The target is a head-tail adaptor protein from Erythrobacteraceae: MDGAAARDRKIVFRSNEPTESPTGEMVPDPGEPFATAMASVNYGKASERRQAGADSAEATATARVLSTEKTRAINADHIAELDEATWNVAGNVPWGRRHRDITLVRRA

The starting design is an 88-residue minibinder: SAVLTEEERDQLMFALARLIERNFDEFAAEYRRLAGDGDGSSEEVDAEAADVLEEVMEEALDNGEPIDTASELLRAFRRRVRRRRRRR

Folding the sequences together gives this model.
């Protein structure tokens, strides 16, 4: 299997519009997936925070995906499902002409 | 989907992503040739080609249609570019 240069992880992006539960609580309610992509994932931001001694609050990852209309539309109102975990989107910046780097922060 | 299992969809997505990655320059050049946009920026051409490739991938996943080679993907890409031009 090719290494980290290949996009080998599936990532799914959804809206995160809170809804009212039957008991009246506002709870997160992921909408329908609007983008599914193959990604190259780098946990360097989490490692950088652990090096600084702030390892508790915010595991981070960067998912590099092909730049498409859907992945360009990803923003901080969205969540991502990656590696059977849910992440908040914290950023979306270009990487070269063809990719987006989506910054993810672990949801508590 | 009703056509493919989740694992089958993932395997097809992975295979297509690798074909796209290895052959992107060829898809971008073909988009430029078919679209007639001569001098569109490299970023604009790349974005449009990627959008077409995503549509091709989604259709293949929905139909359970294997695309195993760059030549097969290029043929599907051409069909989609031509379809998009008719709608524009």
């Amino acid at each position: 299997m090719d290494g980290a240069a290949a996009r080998d992880r599936k990532i799914v992006f959804r809206s995160n519009e809170p809804t009212e539960s039957p008991t009246g609580e506002m709870v997160p309610d992921p909408g329908e997936p609007f983008a599914t992509a193959m990604a190259s994932v780098n946990y360097g931001k989490a490692s950088e925070r652990r090096q600084a001694g702030a390892d508790s609050a915010e595991a981070t990852a960067t998912a590099r995906v092909l730049s498409t209309e859907k992945t360009r539309a990803i923003n901080a109102d969205h969540i991502a499902e990656l590696d059977e975990a849910t992440w908040n989107v914290a950023g979306n910046v270009p990487w070269g002409r063809r990719h987006r780097d989506i910054t993810l922060v672990r949801r508590a | 989907s009703a056509v493919l299992t989740e694992e089958e969809r993932d395997q097809l997505m992975f295979a297509l992503a690798r074909l796209i990655e290895r052959n992107f320059d060829e898809f971008a050049a073909e988009y430029r040739r078919l679209a007639g946009d001569g001098d569109g920026s490299s970023e604009e051409v790349d974005a449009e080609a990627a959008d077409v490739l995503e549509e091709v991938m989604e259709e293949a996943l929905d139909n359970g249609e294997p695309i195993d080679t760059a030549s097969e993907l290029l043929r599907a890409f051409r069909r989609r570019v031509r379809r998009r031009r008719r709608r524009r």

The site is built mostly from the target's strands, with neighboring loops and a helix. The binder's first helix lays Met13, Phe14 and Ala17 against target Met38, and Phe24 against target Leu66 and Arg98. Its second helix runs past target Arg97, Leu66 and Thr68. Acidic side chains on both helices pair with the target's lysines and arginines. All structures and binding effects described here are predicted by computation, not measured in a laboratory.

The first trial is E54R, and with it in place the binder is predicted to fall far behind the starting design. Glu54, on the second helix, rests against target Thr68 and hydrogen-bonds to it, whereas the arginine variant has no reliable binding pose. A longer, positive side chain may be hard to accommodate so near target Lys70.

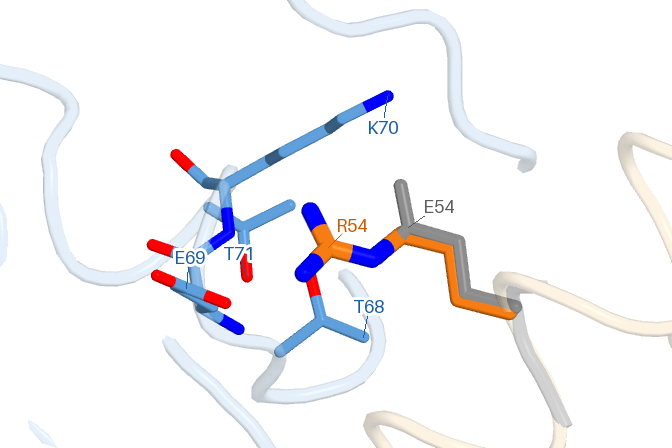
E54R laid onto the earlier design's pose near target Thr68, Glu69 and Lys70, with the old side chain gray, the new one orange and target residues blue. Only one of the repeated predictions is pictured each time, with dashes for its possible hydrogen bonds; the description keeps to bonds found in a majority of the models.

For S42G, the predicted call is no difference. Ser42, on the second helix, touches target Arg97, and glycine replaces that contact with a backbone hydrogen bond to the same residue. One modest interaction seems to stand in for another, and serine stays.

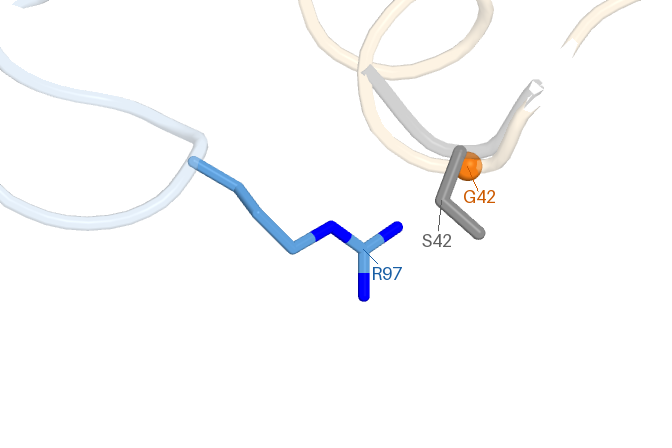
S42G beside target Arg97.

If A17E goes ahead, the starting design is expected to be much the better binder. Ala17 sits against target Met38, and with glutamate there the binder finds no convincing placement. The likely problem is a large, charged group forced into a tight, nonpolar spot.

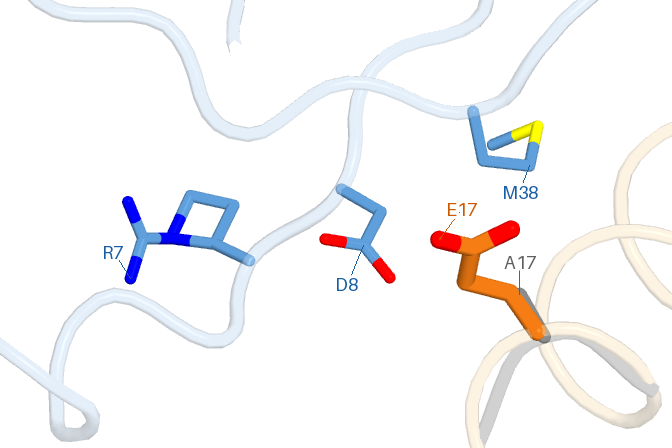
A17E with target Arg7, Asp8 and Met38.

With F24W in place, the modelled binder badly underperforms the starting design. Phe24 lies against target Leu66 and Arg98, but the tryptophan variant cannot be positioned with confidence. Both side chains are aromatic, so the size or shape of the double ring is probably responsible.

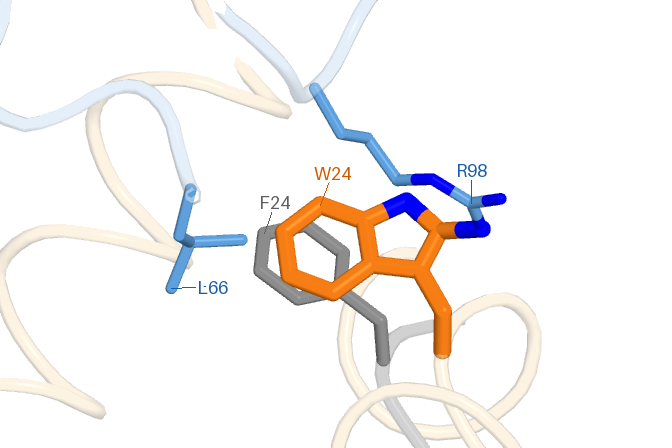
F24W with target Leu66 and Arg98.

The computed call on E54F is far worse. Phenylalanine cannot make glutamate's hydrogen bond to target Thr68, and no dependable complex emerges. Since arginine and phenylalanine differ so much in chemistry, their shared bulk is a plausible cause.

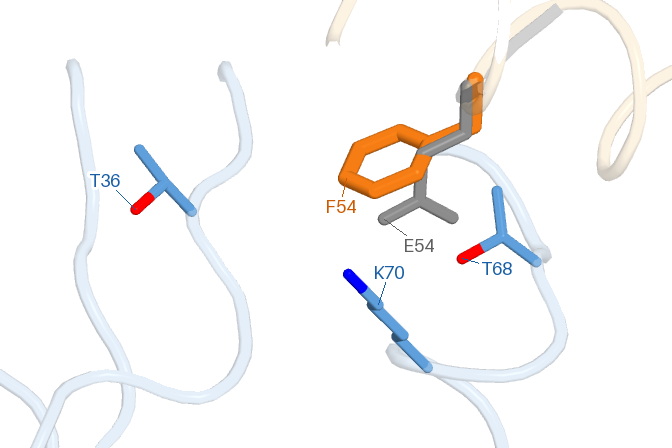
E54F with target Thr36, Thr68 and Lys70.

If S42D is made, the starting design is predicted to be outperformed. Aspartate leans on target Arg97 as serine does, with no salt bridge, so the contacts alone do not explain the gain. A negative charge near target Arg97 and Arg98 may attract them without direct pairing. S42D is carried forward in the best design so far.

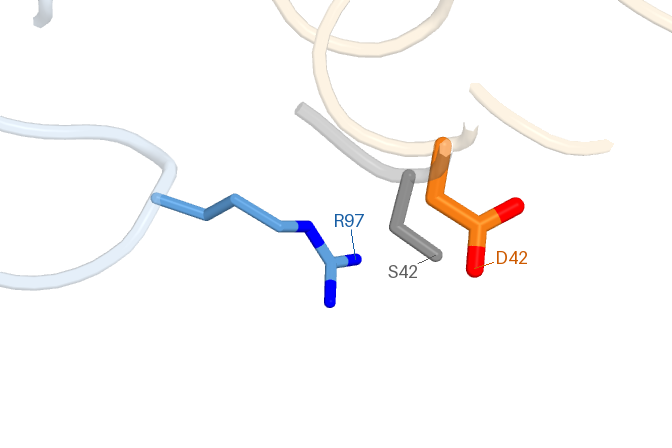
S42D beside target Arg97.

With E21T, predicted binding drops far below that of the best design so far. Glu21, on the first helix, touches target His99 and hydrogen-bonds to it, while threonine makes no lasting contact with the target. The shorter, uncharged side chain presumably cannot span the gap.

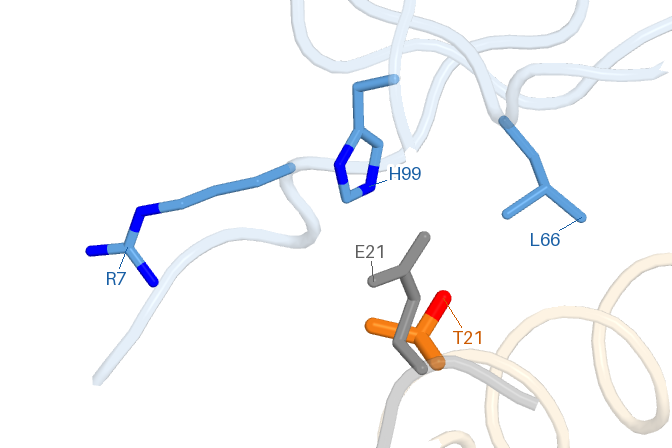
E21T with target Arg7, Leu66 and His99.

For E58D, the prediction is a tie. Either acid at this second-helix position forms a salt bridge with target Lys70, perhaps because the flexible lysine can follow the shorter side chain. Binder Glu21 loses its packing against target His99 at no evident cost, and Glu58 is retained.

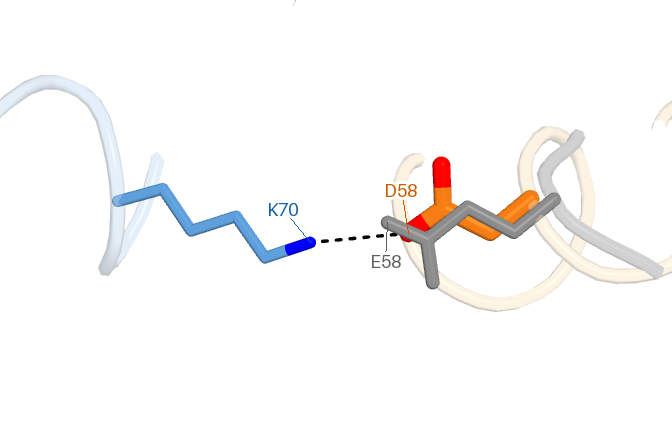
E58D beside target Lys70.

If A47D goes ahead, the best design so far is expected to remain the better binder. Ala47, on the second helix, only grazes target Arg72, whereas aspartate presses against it and forms a salt bridge. These added contacts do not account for the decline. Stripping water from the new charge, or placing it near binder Asp46 and Asp51, may cost more than the pairing returns.

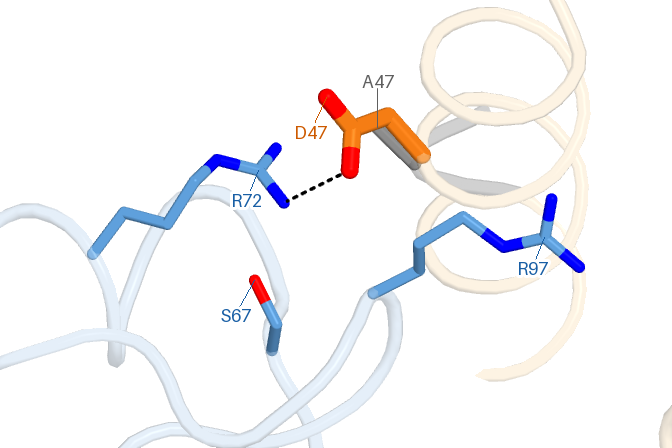
A47D with target Ser67, Arg72 and Arg97.

With E54A in place, the binder is predicted to outbind the best design so far. Glu54 at this stage has a hydrogen bond to target Thr68 and a salt bridge to target Lys70. Alanine gives up both and simply sits against Thr68, while binder Asp51 gains packing against target Glu69. A small side chain may let the helix settle closer, which would also fit the arginine and phenylalanine results. E54A joins S42D.

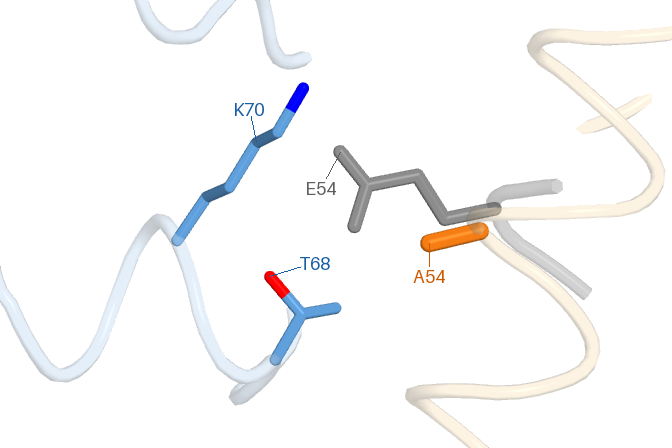
E54A with target Thr68 and Lys70.

The computed call on M13Q is worse. Met13 spreads across target Lys10, Thr36 and Met38, but glutamine keeps only the Met38 contact. The two side chains are similar in length, which suggests that this surface prefers methionine's nonpolar end to an amide.

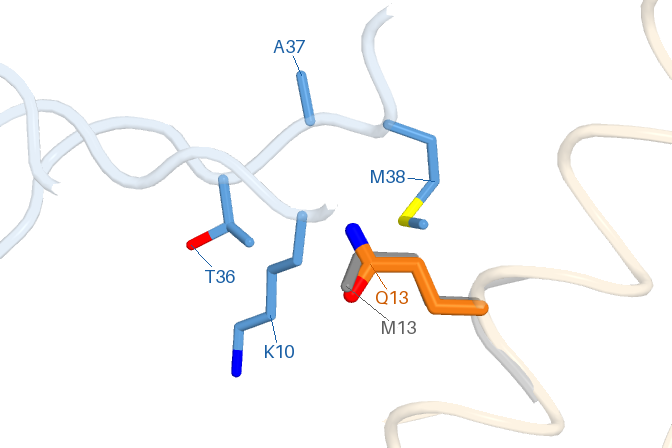
M13Q with target Lys10, Thr36, Ala37 and Met38.

If E43Q is made, the best design so far is predicted to be roughly matched. Glu43, on the second helix, lies against target Arg97 without a salt bridge, and glutamine only brushes it. Neither the charge nor the contact seems to matter much here, and the mutation is not kept.

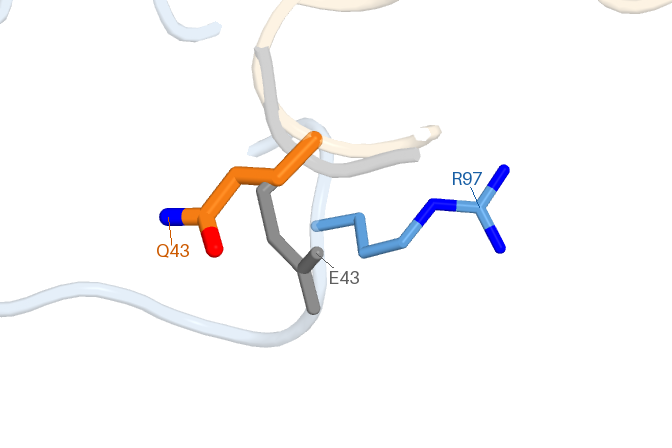
E43Q beside target Arg97.

With D46L, modelled binding falls far short of the best design so far. Asp46, on the second helix, forms salt bridges with both Arg97 and Arg98 of the target. Leucine can offer these arginines neither a charge nor a hydrogen bond, which probably explains why the variant has no trustworthy pose.

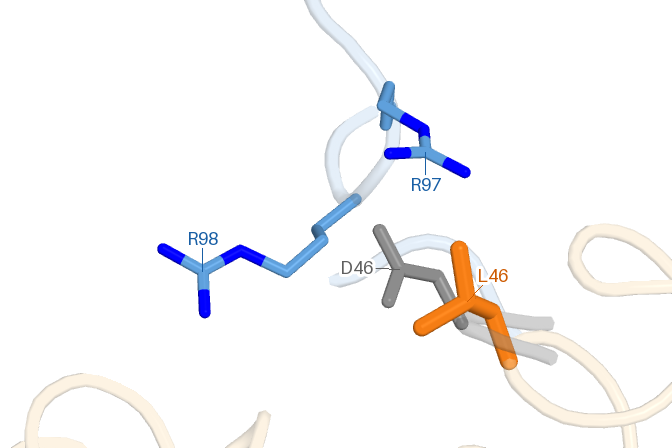
D46L with target Arg97 and Arg98.

For D46E, the predicted call is also far worse. Glutamate keeps both salt bridges, but binder Asp42 loses its packing against target Arg97, as does binder Asp51 against target Glu69. The extra methylene may nudge the second helix out of position, so preserving charge is not always enough.

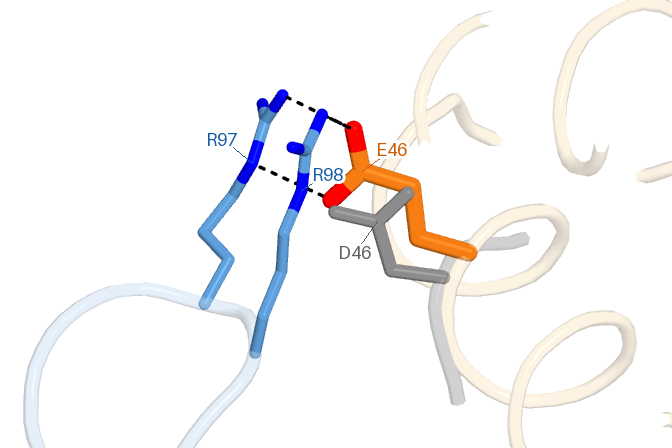
D46E with target Arg97 and Arg98.

If A17G goes ahead, the best design so far is expected to be outperformed as a binder. Glycine hardly reaches target Met38, and binder Glu21 loses its packing and salt bridge with target Arg7. In exchange, binder Phe14 gains contact with target Arg9 and Lys10, and binder Arg18 pairs with target Asp8. Removing the methyl group seems to let the first helix seat differently, consistent with the lack of room for glutamate. A17G is carried forward with S42D+E54A.

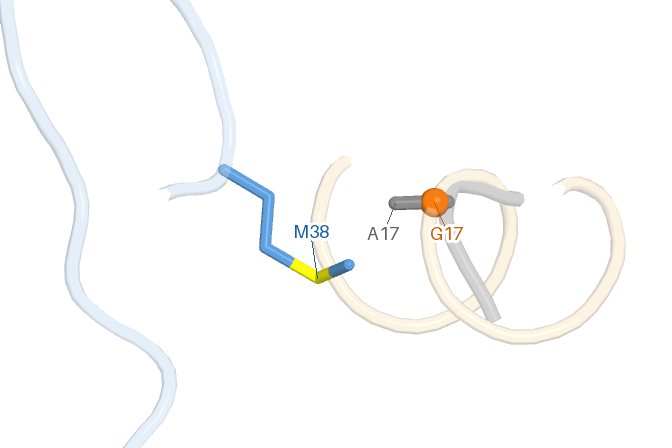
A17G beside target Met38.

With D46Y in place, the binder is predicted to underperform the best design so far. Tyrosine lies against target Arg97 and Arg98 and hydrogen-bonds to Arg97, but aspartate's salt bridges are gone. Binder Glu21 and Asp42 pick up salt bridges to Arg98 and Arg97 respectively, while binder Asp25 loses its bridge to Arg98 and Glu43 its packing against Arg97. This reshuffling apparently compensates only in part.

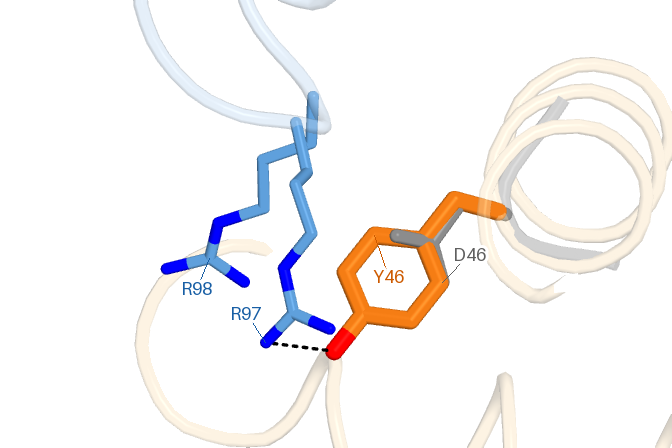
D46Y with target Arg97 and Arg98.

The computed call on D42G is far worse. Glycine again makes a backbone hydrogen bond to target Arg97, but binder Met13, Phe14 and Glu21 lose packing against target Ala37, Arg9 and His99 respectively. Glycine ties with serine earlier and loses to aspartate here, which suggests that the negative charge helps hold the wider interface in place.

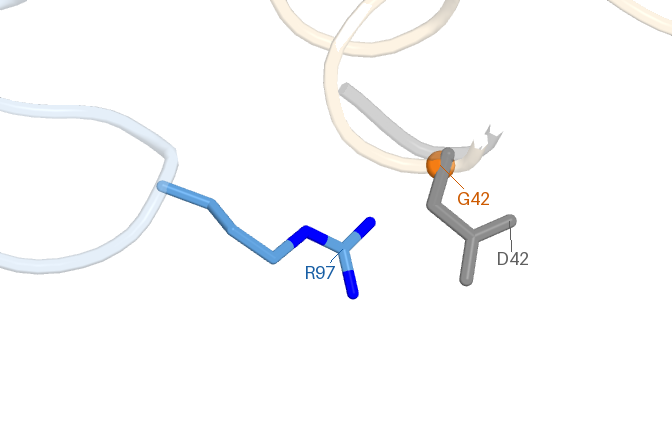
D42G beside target Arg97.

If R18F is made, the best design so far is predicted to stay ahead by a wide margin. Arg18, on the first helix, forms a salt bridge with target Asp8 and rests against target Met38. Phenylalanine holds no consistent contact, and binder Phe14 slips off target Arg9 and Lys10. New packing between binder Asp46 and target Arg97 does not appear to offset these losses.

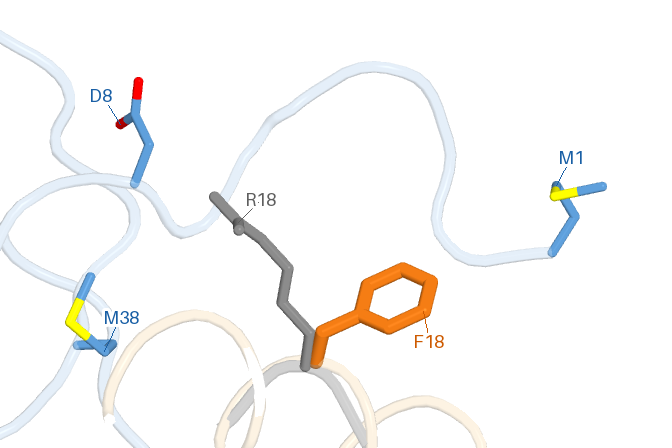
R18F with target Met1, Asp8 and Met38.

With R18H in place, the binder is expected to roughly match the best design so far. Histidine hydrogen-bonds to target Asp8 and keeps the contact with target Met38. Set beside phenylalanine, this suggests that the position needs a polar partner for Asp8, though not necessarily a full salt bridge. Arg18 stays.

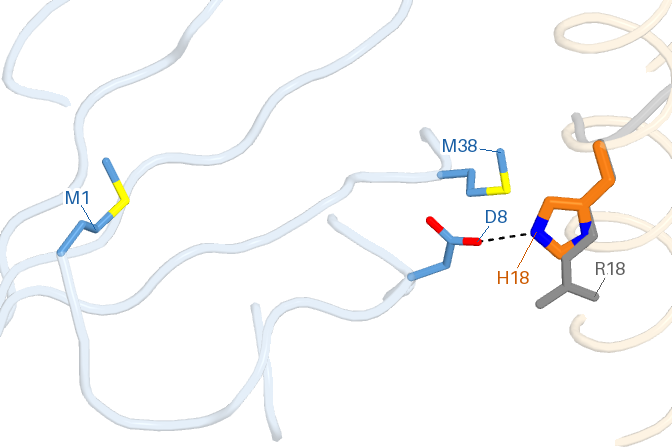
R18H with target Met1, Asp8 and Met38.

The best design overall is A17G+S42D+E54A, which has a confidently modelled interface and is predicted to bind far better than the starting design: SAVLTEEERDQLMFALGRLIERNFDEFAAEYRRLAGDGDGSDEEVDAEAADVLAEVMEEALDNGEPIDTASELLRAFRRRVRRRRRRR

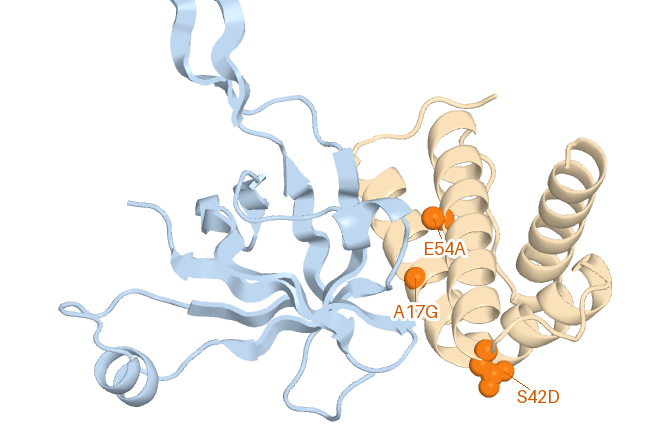
The final complex, with the target pale blue, the binder pale orange and the changes A17G+S42D+E54A marked by orange spheres.

For this target, the predictions favor a close-fitting nonpolar patch flanked by acids. On the binder's first helix, Met13 and Phe14 cover the strands around target Lys10, Ala37 and Met38, with methionine preferred to glutamine at position 13. Phe24 suits target Leu66 and Arg98 where tryptophan does not. Position 18 favors a hydrogen-bond donor for target Asp8, either arginine or histidine, and position 21 favors glutamate's reach toward target His99. On the second helix, aspartates at 42 and 46 suit the target's Arg97 and Arg98, and at 46 length appears to matter as well as charge.

The predictions also favor very small residues at two binder positions, glycine at 17 and alanine at 54, while positions 43 and 58 tolerate the conservative changes tried. They argue against bulk at 17 or 54, a purely nonpolar ring at 18, replacing Asp46, and an added acid at 47. A salt bridge is best judged along with the rest of the interface, since predicted binding falls when one is added at 47 and rises when one is given up at 54.